The target is a DNA N-6-adenine-methyltransferase from Alphaproteobacteria, or possibly one domain of it. Its site centres on an exposed strand, with a neighbouring strand, loops and helices supplying a largely hydrophobic surface alongside.

Target sequence: MIPFSSRTAATRDDWQTPLHYIAALGPFDLDPCANIDNPTRCAAKGFTIDHNGLAREWRGRVWLNPPYGGIAPAKAWLSKLARHGNGVALIPPRVGARWFHDVVLSTADAILFLKGRVAFIDPAAQQPVKGNNADSILIAYGAANVMAFEHCGLDGMLWKLRPAQAGAARNARP

Starting minibinder, 75 residues: DDDDDDDDDFFEFLLKSNAFFKVFIKYLKDSDGISDDEVKKSAAEFKKLKLKKDKPIPIKDKGGEVILEIKFLNR

Here is the predicted structure of the unmutated complex.
């Protein structure tokens, strides 16, 4: 059954990653928030809304562009990626949000604040969405993904969090 | 200031953003081995950051351990 979208839900949740980010950072093994029409667009395997990717076991190198439209909060998706420990998330620049402080800052190995040029793809038009979609952030978990940020050719400000303690008990503060 | 004007405008906007500044401060305050005075000093230096192509900028705790490394990825 094809799910119906509402006009109030037709926002960033429907937008598709521009494929040059996948070319620059990939290949990825799993996209747990894959588009139902093309589940392997960003990774070798995709979980769509019918699979409930949060409830599934994640394996391999993950590409995560989670929905932000209220059904499953960004905190849940980002927390699972952090526990998985091997992947990249593309998130909105809501740096004042509680989930950014509580999850991203405490768990991420690196953050790449992208130069504002992310031109997300409107799935209906297969053309770039106009507006301020260029304000996005990449989050890395795992040393290989931090290295990918350093060498991928994308423009931005890279933060490496606690680099001397990479992958250790960075967030296990008593 | 010696490269792409769009790059300078973007990074200058980020560095001056109040929300972004609060993220920087929160990260420092949550880190081990950094005092309130060191947070204030690092905050002042953060506001003075200049774009330096391909040079990492380490932020260190009292013991000299790098707790954050900032690098501007420009082409």
């Amino acid at each position: 059954m094809i799910p119906f979208s509402s006009r109030t839900a037709a926002t960033r949740d429907d937008w598709q990653t521009p494929l040059h980010y996948i070319a620059a950072l990939g290949p990825f093994d799993l996209d747990p928030c894959a588009n139902i029409d093309n589940p392997t667009r960003c990774a070798a395997k995709g979980f769509t809304i019918d699979h409930n990717g949060l409830a599934r076991e994640w394996r391999g190198r993950v590409w995560l562009n989670p929905p932000y439209g209220g059904i499953a909060p960004a905190k849940a998706w980002l927390s699972k990626l952090a526990r998985h420990g091997n992947g990249v998330a593309l998130i909105p620049p809501r740096v004042g949000a509680r989930w950014f402080h509580d999850v991203v800052l405490s768990t991420a190995d690196a953050i790449l604040f992208l130069k504002g040029r992310v031109a997300f793809i409107d799935p209906a038009a297969q053309q770039p969405v106009k507006g301020n979609n260029a304000d996005s952030i990449l989050i890395a978990y795992g040393a290989a993904n931090v290295m990918a940020f350093e060498h991928c050719g994308l423009d931005g400000m890279l933060w490496k969090l606690r680099p001397a303690q990479a992958g250790a008990a960075r967030n296990a503060r008593p | 200031d010696d490269d792409d004007d769009d790059d300078d405008d973007f990074f200058e906007f980020l560095l001056k953003s109040n929300a972004f500044f609060k993220v920087f401060i929160k990260y420092l305050k949550d880190s081990d081995g950094i005092s309130d005075d060191e947070v204030k000093k690092s905050a002042a230096e953060f506001k003075k950051l200049k774009l330096k192509k391909d040079k990492p900028i380490p932020i260190k705790d009292k013991g000299g351990e790098v707790i954050l490394e900032i690098k501007f990825l420009n082409r």

The binder's second strand paired with the target's backbone between G156 and R162, while its first two helices lay against target side chains including F113, M157 and W159. Below, residues numbered up to 75 are the binder's, and higher numbers are the target's. All structures and effects on binding came from prediction, and none was measured in a laboratory.

## An aromatic on helix 1

The mutant F10L+S31K+F46Y was predicted to be affinity-reducing. F10 had rested on the target's L114 and K115, but leucine made no lasting contact. The pose shifted, and F11 left G156 and M157. Since position 31 was off the interface and F46 had only grazed W159, the smaller side chain at 10 was a plausible cause.

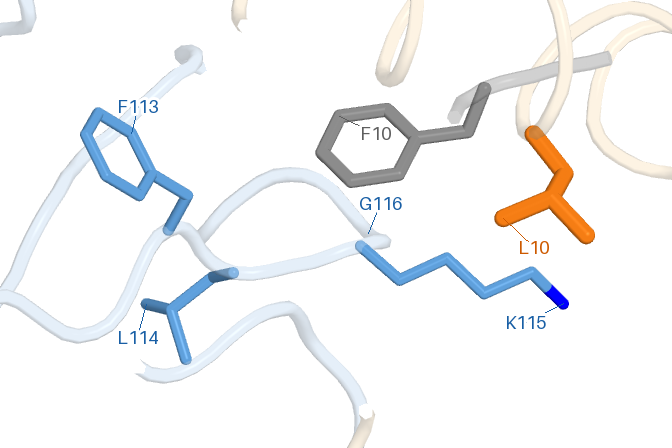
F10L beside target F113, L114, K115 and G116, with the old side chain gray, the new one orange and the target's residues blue. Here and below, any dashes link polar atoms that lie close in one sampled model; the description keeps to bonds found in a majority of the models.

## Two helices and the strand's end

The F11K+F24Y+L73E variant, built from the parent, was modelled as the weaker binder. K11 gave up the packing on G156 and M157, while Y24 added L105 and L161 to its W159 contact in a shifted pose. E73 kept its backbone hydrogen bond to G156 but lost L112. A carboxylate probably suited that leucine-lined patch poorly.

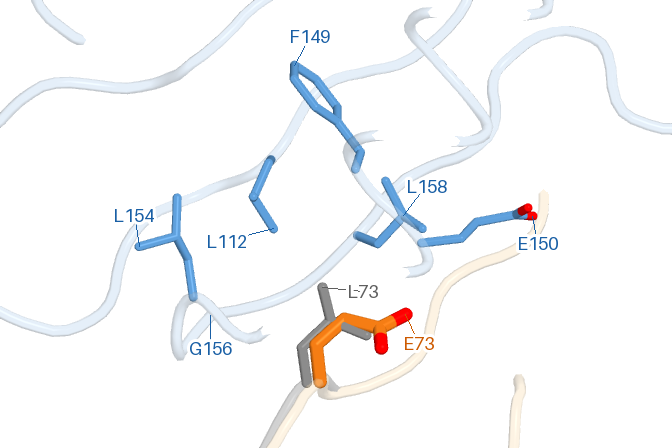
L73E among target L112, L154, G156 and L158.

## A charge on helix 2

F20K+D32A appeared detrimental to predicted binding. F20 had packed against the target's F113, whereas lysine touched V95 instead. Loop position 32 made no steady contact either way, so I would suspect the exchange of an aromatic ring for a charge in hydrophobic surroundings.

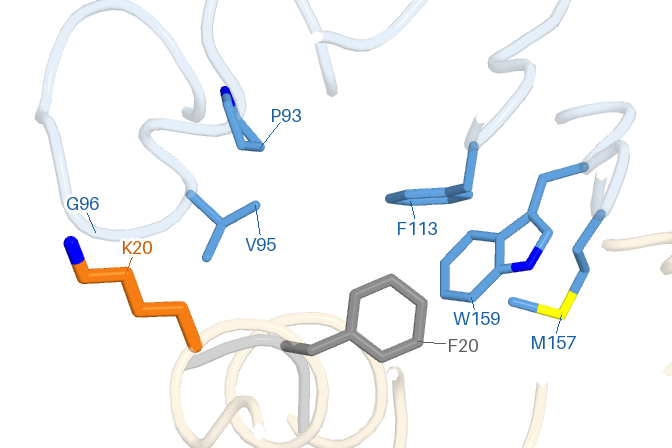
F20K near target V95, F113, M157 and W159.

## Two loop positions

The prediction classed S31K+V66E as affinity-reducing. V66, just before the pairing strand, had sat on the target's P163. Glutamate lost that nonpolar contact, and neighbouring E65 left A164. This could explain the drop, although S31K, still off the interface, was never tried alone.

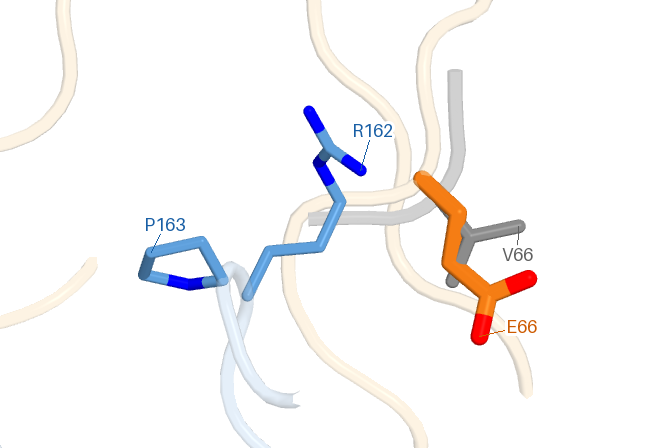
V66E beside target R162 and P163.

## Helix 1 and a loop

Made from the same parent, F11K+D32G was predicted to bind neither more strongly nor more weakly. Position 11 again lost G156 and M157, and position 32 stayed out of contact. The binder's F13, however, settled onto F113, L114 and K115, perhaps compensating. F11 therefore looked dispensable in this setting.

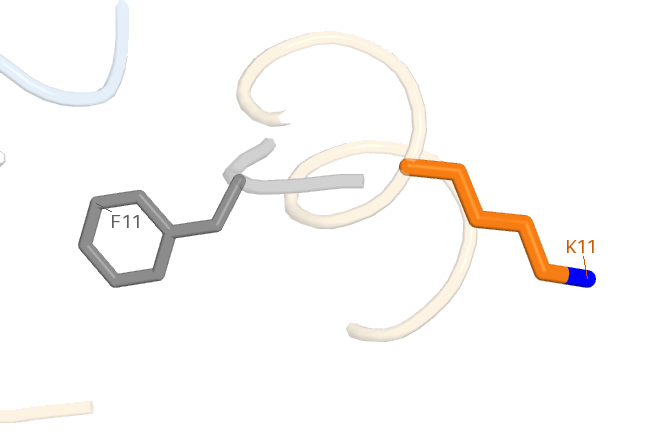
F11K, with the old binder laid onto the new pose and no target residue close enough to draw.

## The middle of the strand

F20K+I70L+K71M appeared severely detrimental to modelled binding. Previously, F20 had touched F113, I70 had covered M157 and W159, and K71 had hydrogen-bonded to L158 through its backbone. No reliable complex emerged to show what replaced them. Leucine favors strands less than isoleucine does, which may have compounded the charge at 20.

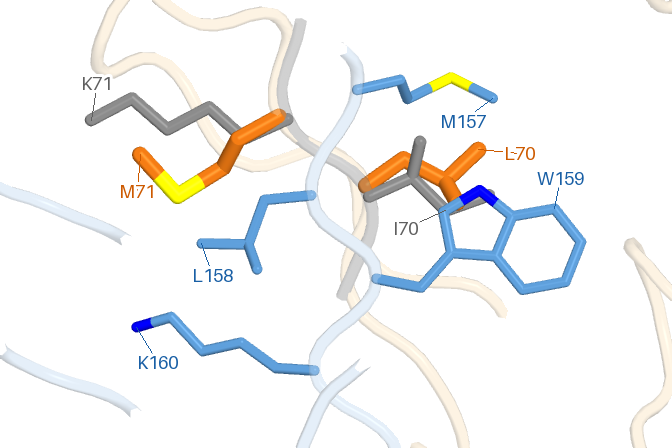
K71M and I70L alongside target M157, L158, W159 and K160.

## Helix 2, a loop and the strand

The mutant F20L+D32N+E69P was predicted to be strongly affinity-reducing. The model could not place it with confidence. E69 had held the target's K160 through both a salt bridge and backbone pairing. Proline has neither the charge nor an amide hydrogen, making it the likeliest culprit, though the ring that met F113 was removed too.

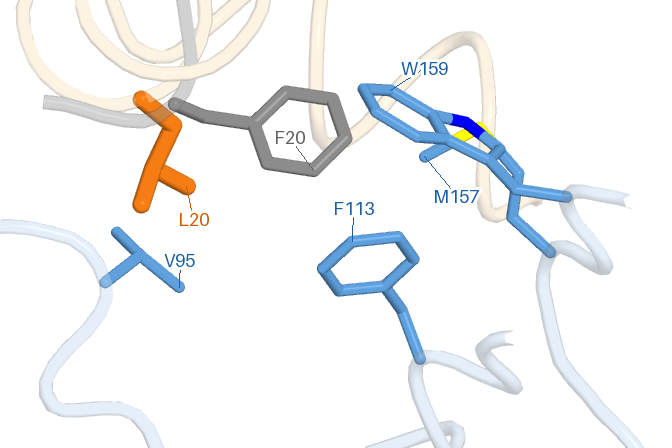
F20L near target V95, F113, M157 and W159, with the variant laid onto the earlier design's pose.

## Two rings and an acid

The F10Q+F24H+E69V variant came out weaker than its parent in the prediction. Glutamine lost F10's contacts with L114 and K115, while H24 still touched W159. V69 preserved the backbone bond to K160 and reached P163, but forfeited the salt bridge. Removing the acid from beside the target's E150 apparently did not offset these losses.

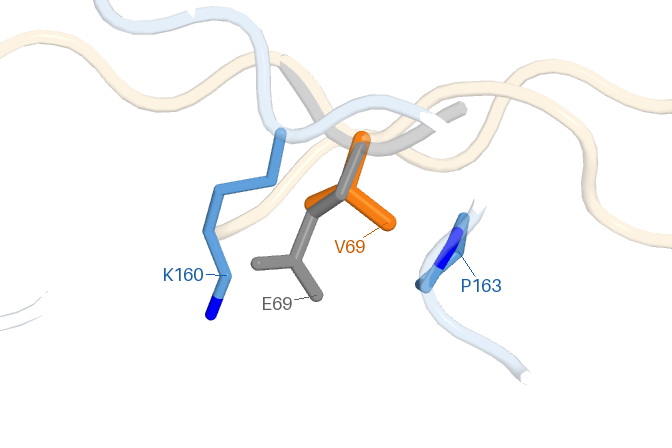
E69V beside target K160 and P163.

## Opposite ends of the chain

D7Y+F72P appeared to harm computed binding. Tyrosine lost the contact D7 had made with the target's K115, where an acid offered a complementary charge. P72 still touched M157, as phenylalanine had, but proline may have strained the strand between the backbone-paired residues 71 and 73.

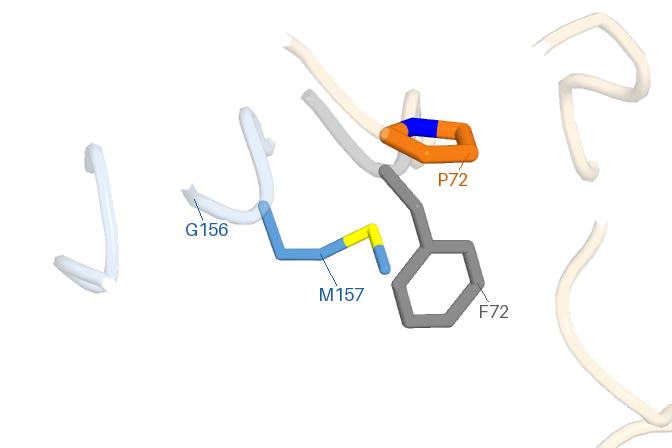
F72P next to target G156 and M157.

## Helix 2 and the tail

F24Y+N74G was classed as affinity-enhancing by the prediction and became the parent. Y24 stayed on the target's W159, and G74 only brushed D155, as asparagine had. Elsewhere, the binder's L15 gained M157 and L68 gained L161. That suggested snugger hydrophobic packing, but the swapped residues' own contacts did not explain the gain.

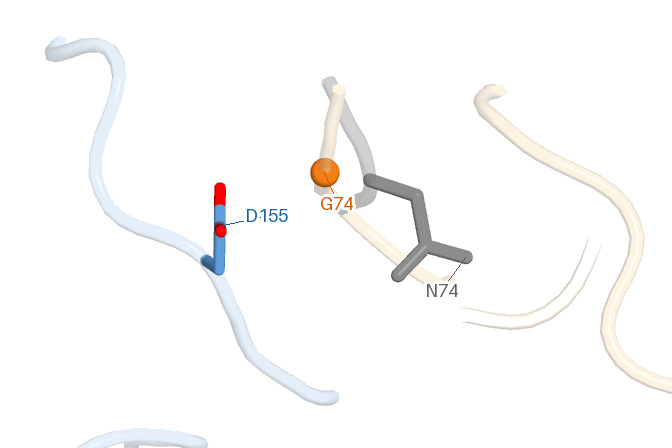
N74G beside target D155.

## Helix 1 and the strand's entrance

Built from the new parent, L14K+V66I+E69R was modelled as a far weaker binder. L14 had packed on M157, V66 on P163, and E69 had formed its salt bridge with K160. With no trustworthy pose, I can only infer that a lysine against methionine and an arginine facing K160 were more disruptive than the conservative V66I.

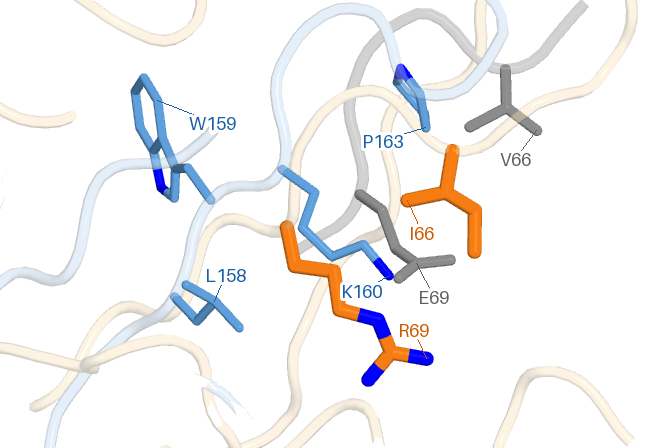
E69R and V66I near target L158, W159, K160 and P163, with the variant laid onto the earlier design's pose.

## The face of helix 2

D7I+V23A+Y27M appeared unfavorable for predicted binding. V23 had nestled among the target's V95, F100, L105 and W159, a hollow that alanine was probably too small to fill. Y27 had packed on L161 and R162 and hydrogen-bonded to the R162 backbone, whereas methionine lay on L105 and S106. I7 lost K115, and the pose shifted.

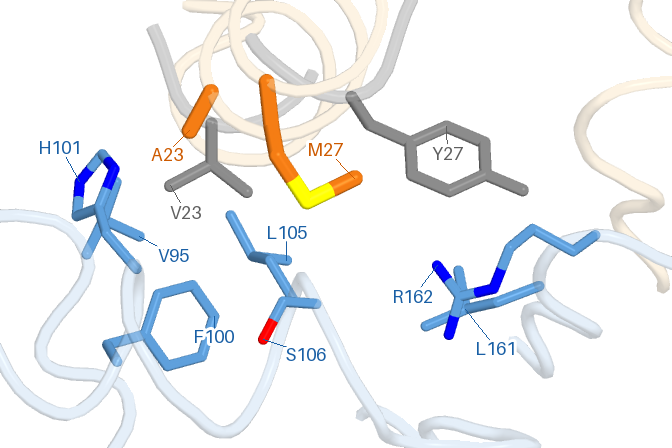
V23A and Y27M among target V95, F100, H101, L105, S106, L161 and R162.

## A connecting loop and the strand

The mutant S17Y+K71T was predicted to be sharply affinity-reducing. It yielded no dependable pose. S17, between the first two helices, had made no steady target contact, and K71 had paired with L158 through its backbone, which threonine should also manage. The old contacts offered no explanation.

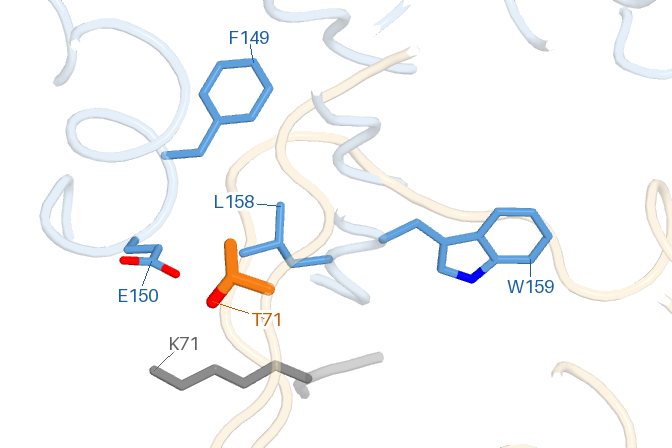
K71T near target F149, E150, L158 and W159, with the variant laid onto the earlier design's pose.

## Helix 2 and the first strand

The Y27M+K60R variant was computed to bind much more weakly than the parent. M27 found no stable partner, losing the packing on L161 and R162 along with the hydrogen bond. Position 60 stayed off the interface and kept its charge, which pointed to the missing tyrosine.

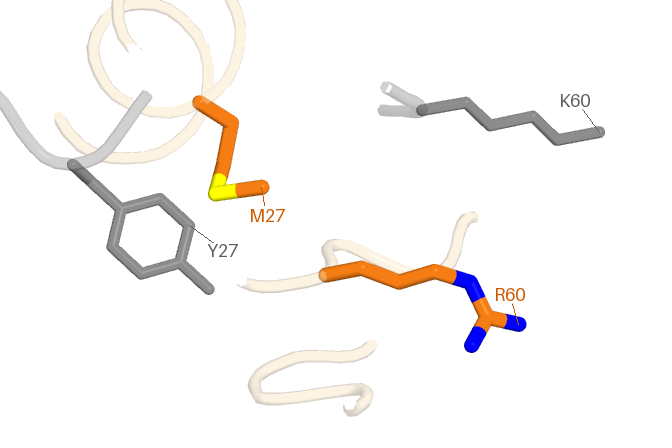
Y27M and K60R, with the old binder laid onto the new pose and no target residue close enough to draw.

## Helix 2 and adjacent strand positions

F21L+K71T+F72I appeared highly beneficial to predicted binding and was carried forward. Position 21 remained off the interface, T71 kept the backbone bond to L158, and I72 still packed on M157. The binder's F10 gained G116, but so small a change hardly explained the improvement. Threonine and isoleucine are β-branched and may have steadied the strand. K71T was evidently tolerated here, casting suspicion on S17Y in the earlier pair.

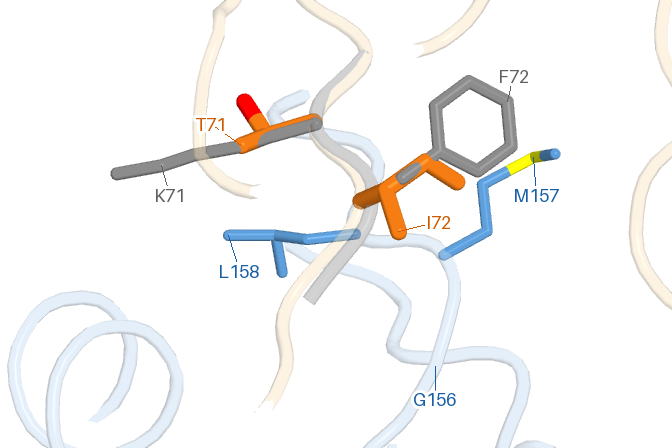
K71T and F72I alongside target G156, M157 and L158.

## Either end of helix 2

Against this parent, S17Y+Y27M was predicted to be heavily affinity-reducing. Y17 reached the target's F113 and M157, which serine had not, but the pose shifted and F10 lost L114 and G116. The bulky ring may have displaced helix 1. Meanwhile, M27 touched L105 in place of L161 and R162.

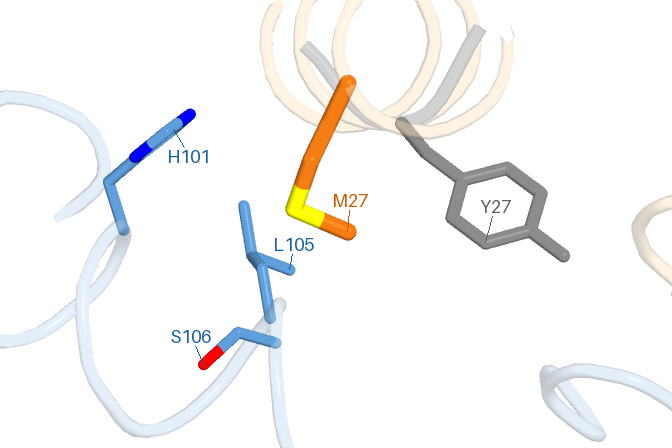
Y27M near target H101, L105 and S106, with the old binder laid onto the new pose.

## Around the target's R162

The Y27M+I67L variant, from the same parent, was modelled as much the weaker binder. L67 preserved the backbone pairing with R162. M27 retained L161 but lost the packing and hydrogen bond with R162. Y27M was never tested alone, yet every mutant carrying it fared worse, suggesting that the tyrosine's ring and hydroxyl mattered.

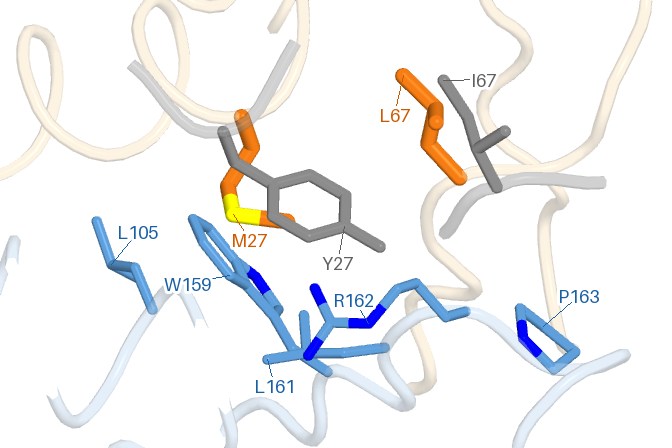
I67L and Y27M among target L105, W159, L161, R162 and P163.

## The design and its target

The best design combined F24Y+N74G with F21L+K71T+F72I. It had a confidently modelled interface and was predicted to bind far better than the start.

Final sequence: DDDDDDDDDFFEFLLKSNAFLKVYIKYLKDSDGISDDEVKKSAAEFKKLKLKKDKPIPIKDKGGEVILEITILGR

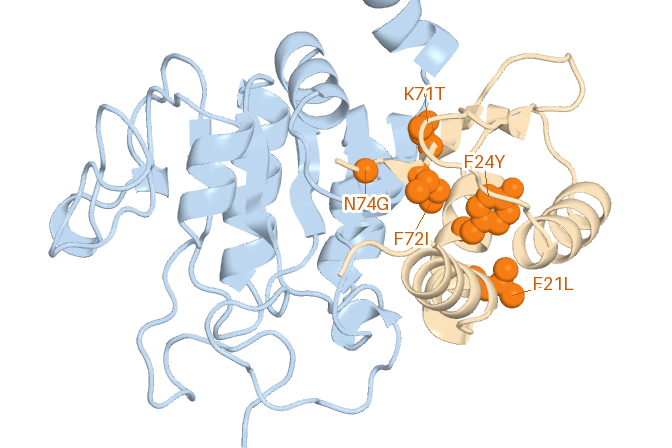
The final complex, with the target pale blue, the binder pale orange and the side chains that differ from the start as orange spheres.

The predictions favored a binder strand pairing through positions 67, 69, 71 and 73 with the target's R162, K160, L158 and G156. They favored β-branched residues at 70 to 72, an acid at 69 facing K160, and nonpolar side chains at 66 and 73 against P163 and L158. On the helices, they favored phenylalanines at 10 and 20 against L114 and F113, leucine at 14 on M157, valine in the hollow at 23, tyrosine at 24 on W159, and tyrosine at 27 reaching the R162 backbone.

Although the swaps always came in groups, the predictions argued against proline in the pairing strand, bulk at 17, methionine at 27, and shrinking or charging these hydrophobic anchors. Position 11 was more forgiving, accepting lysine in one mutant where F13 took up nearby packing.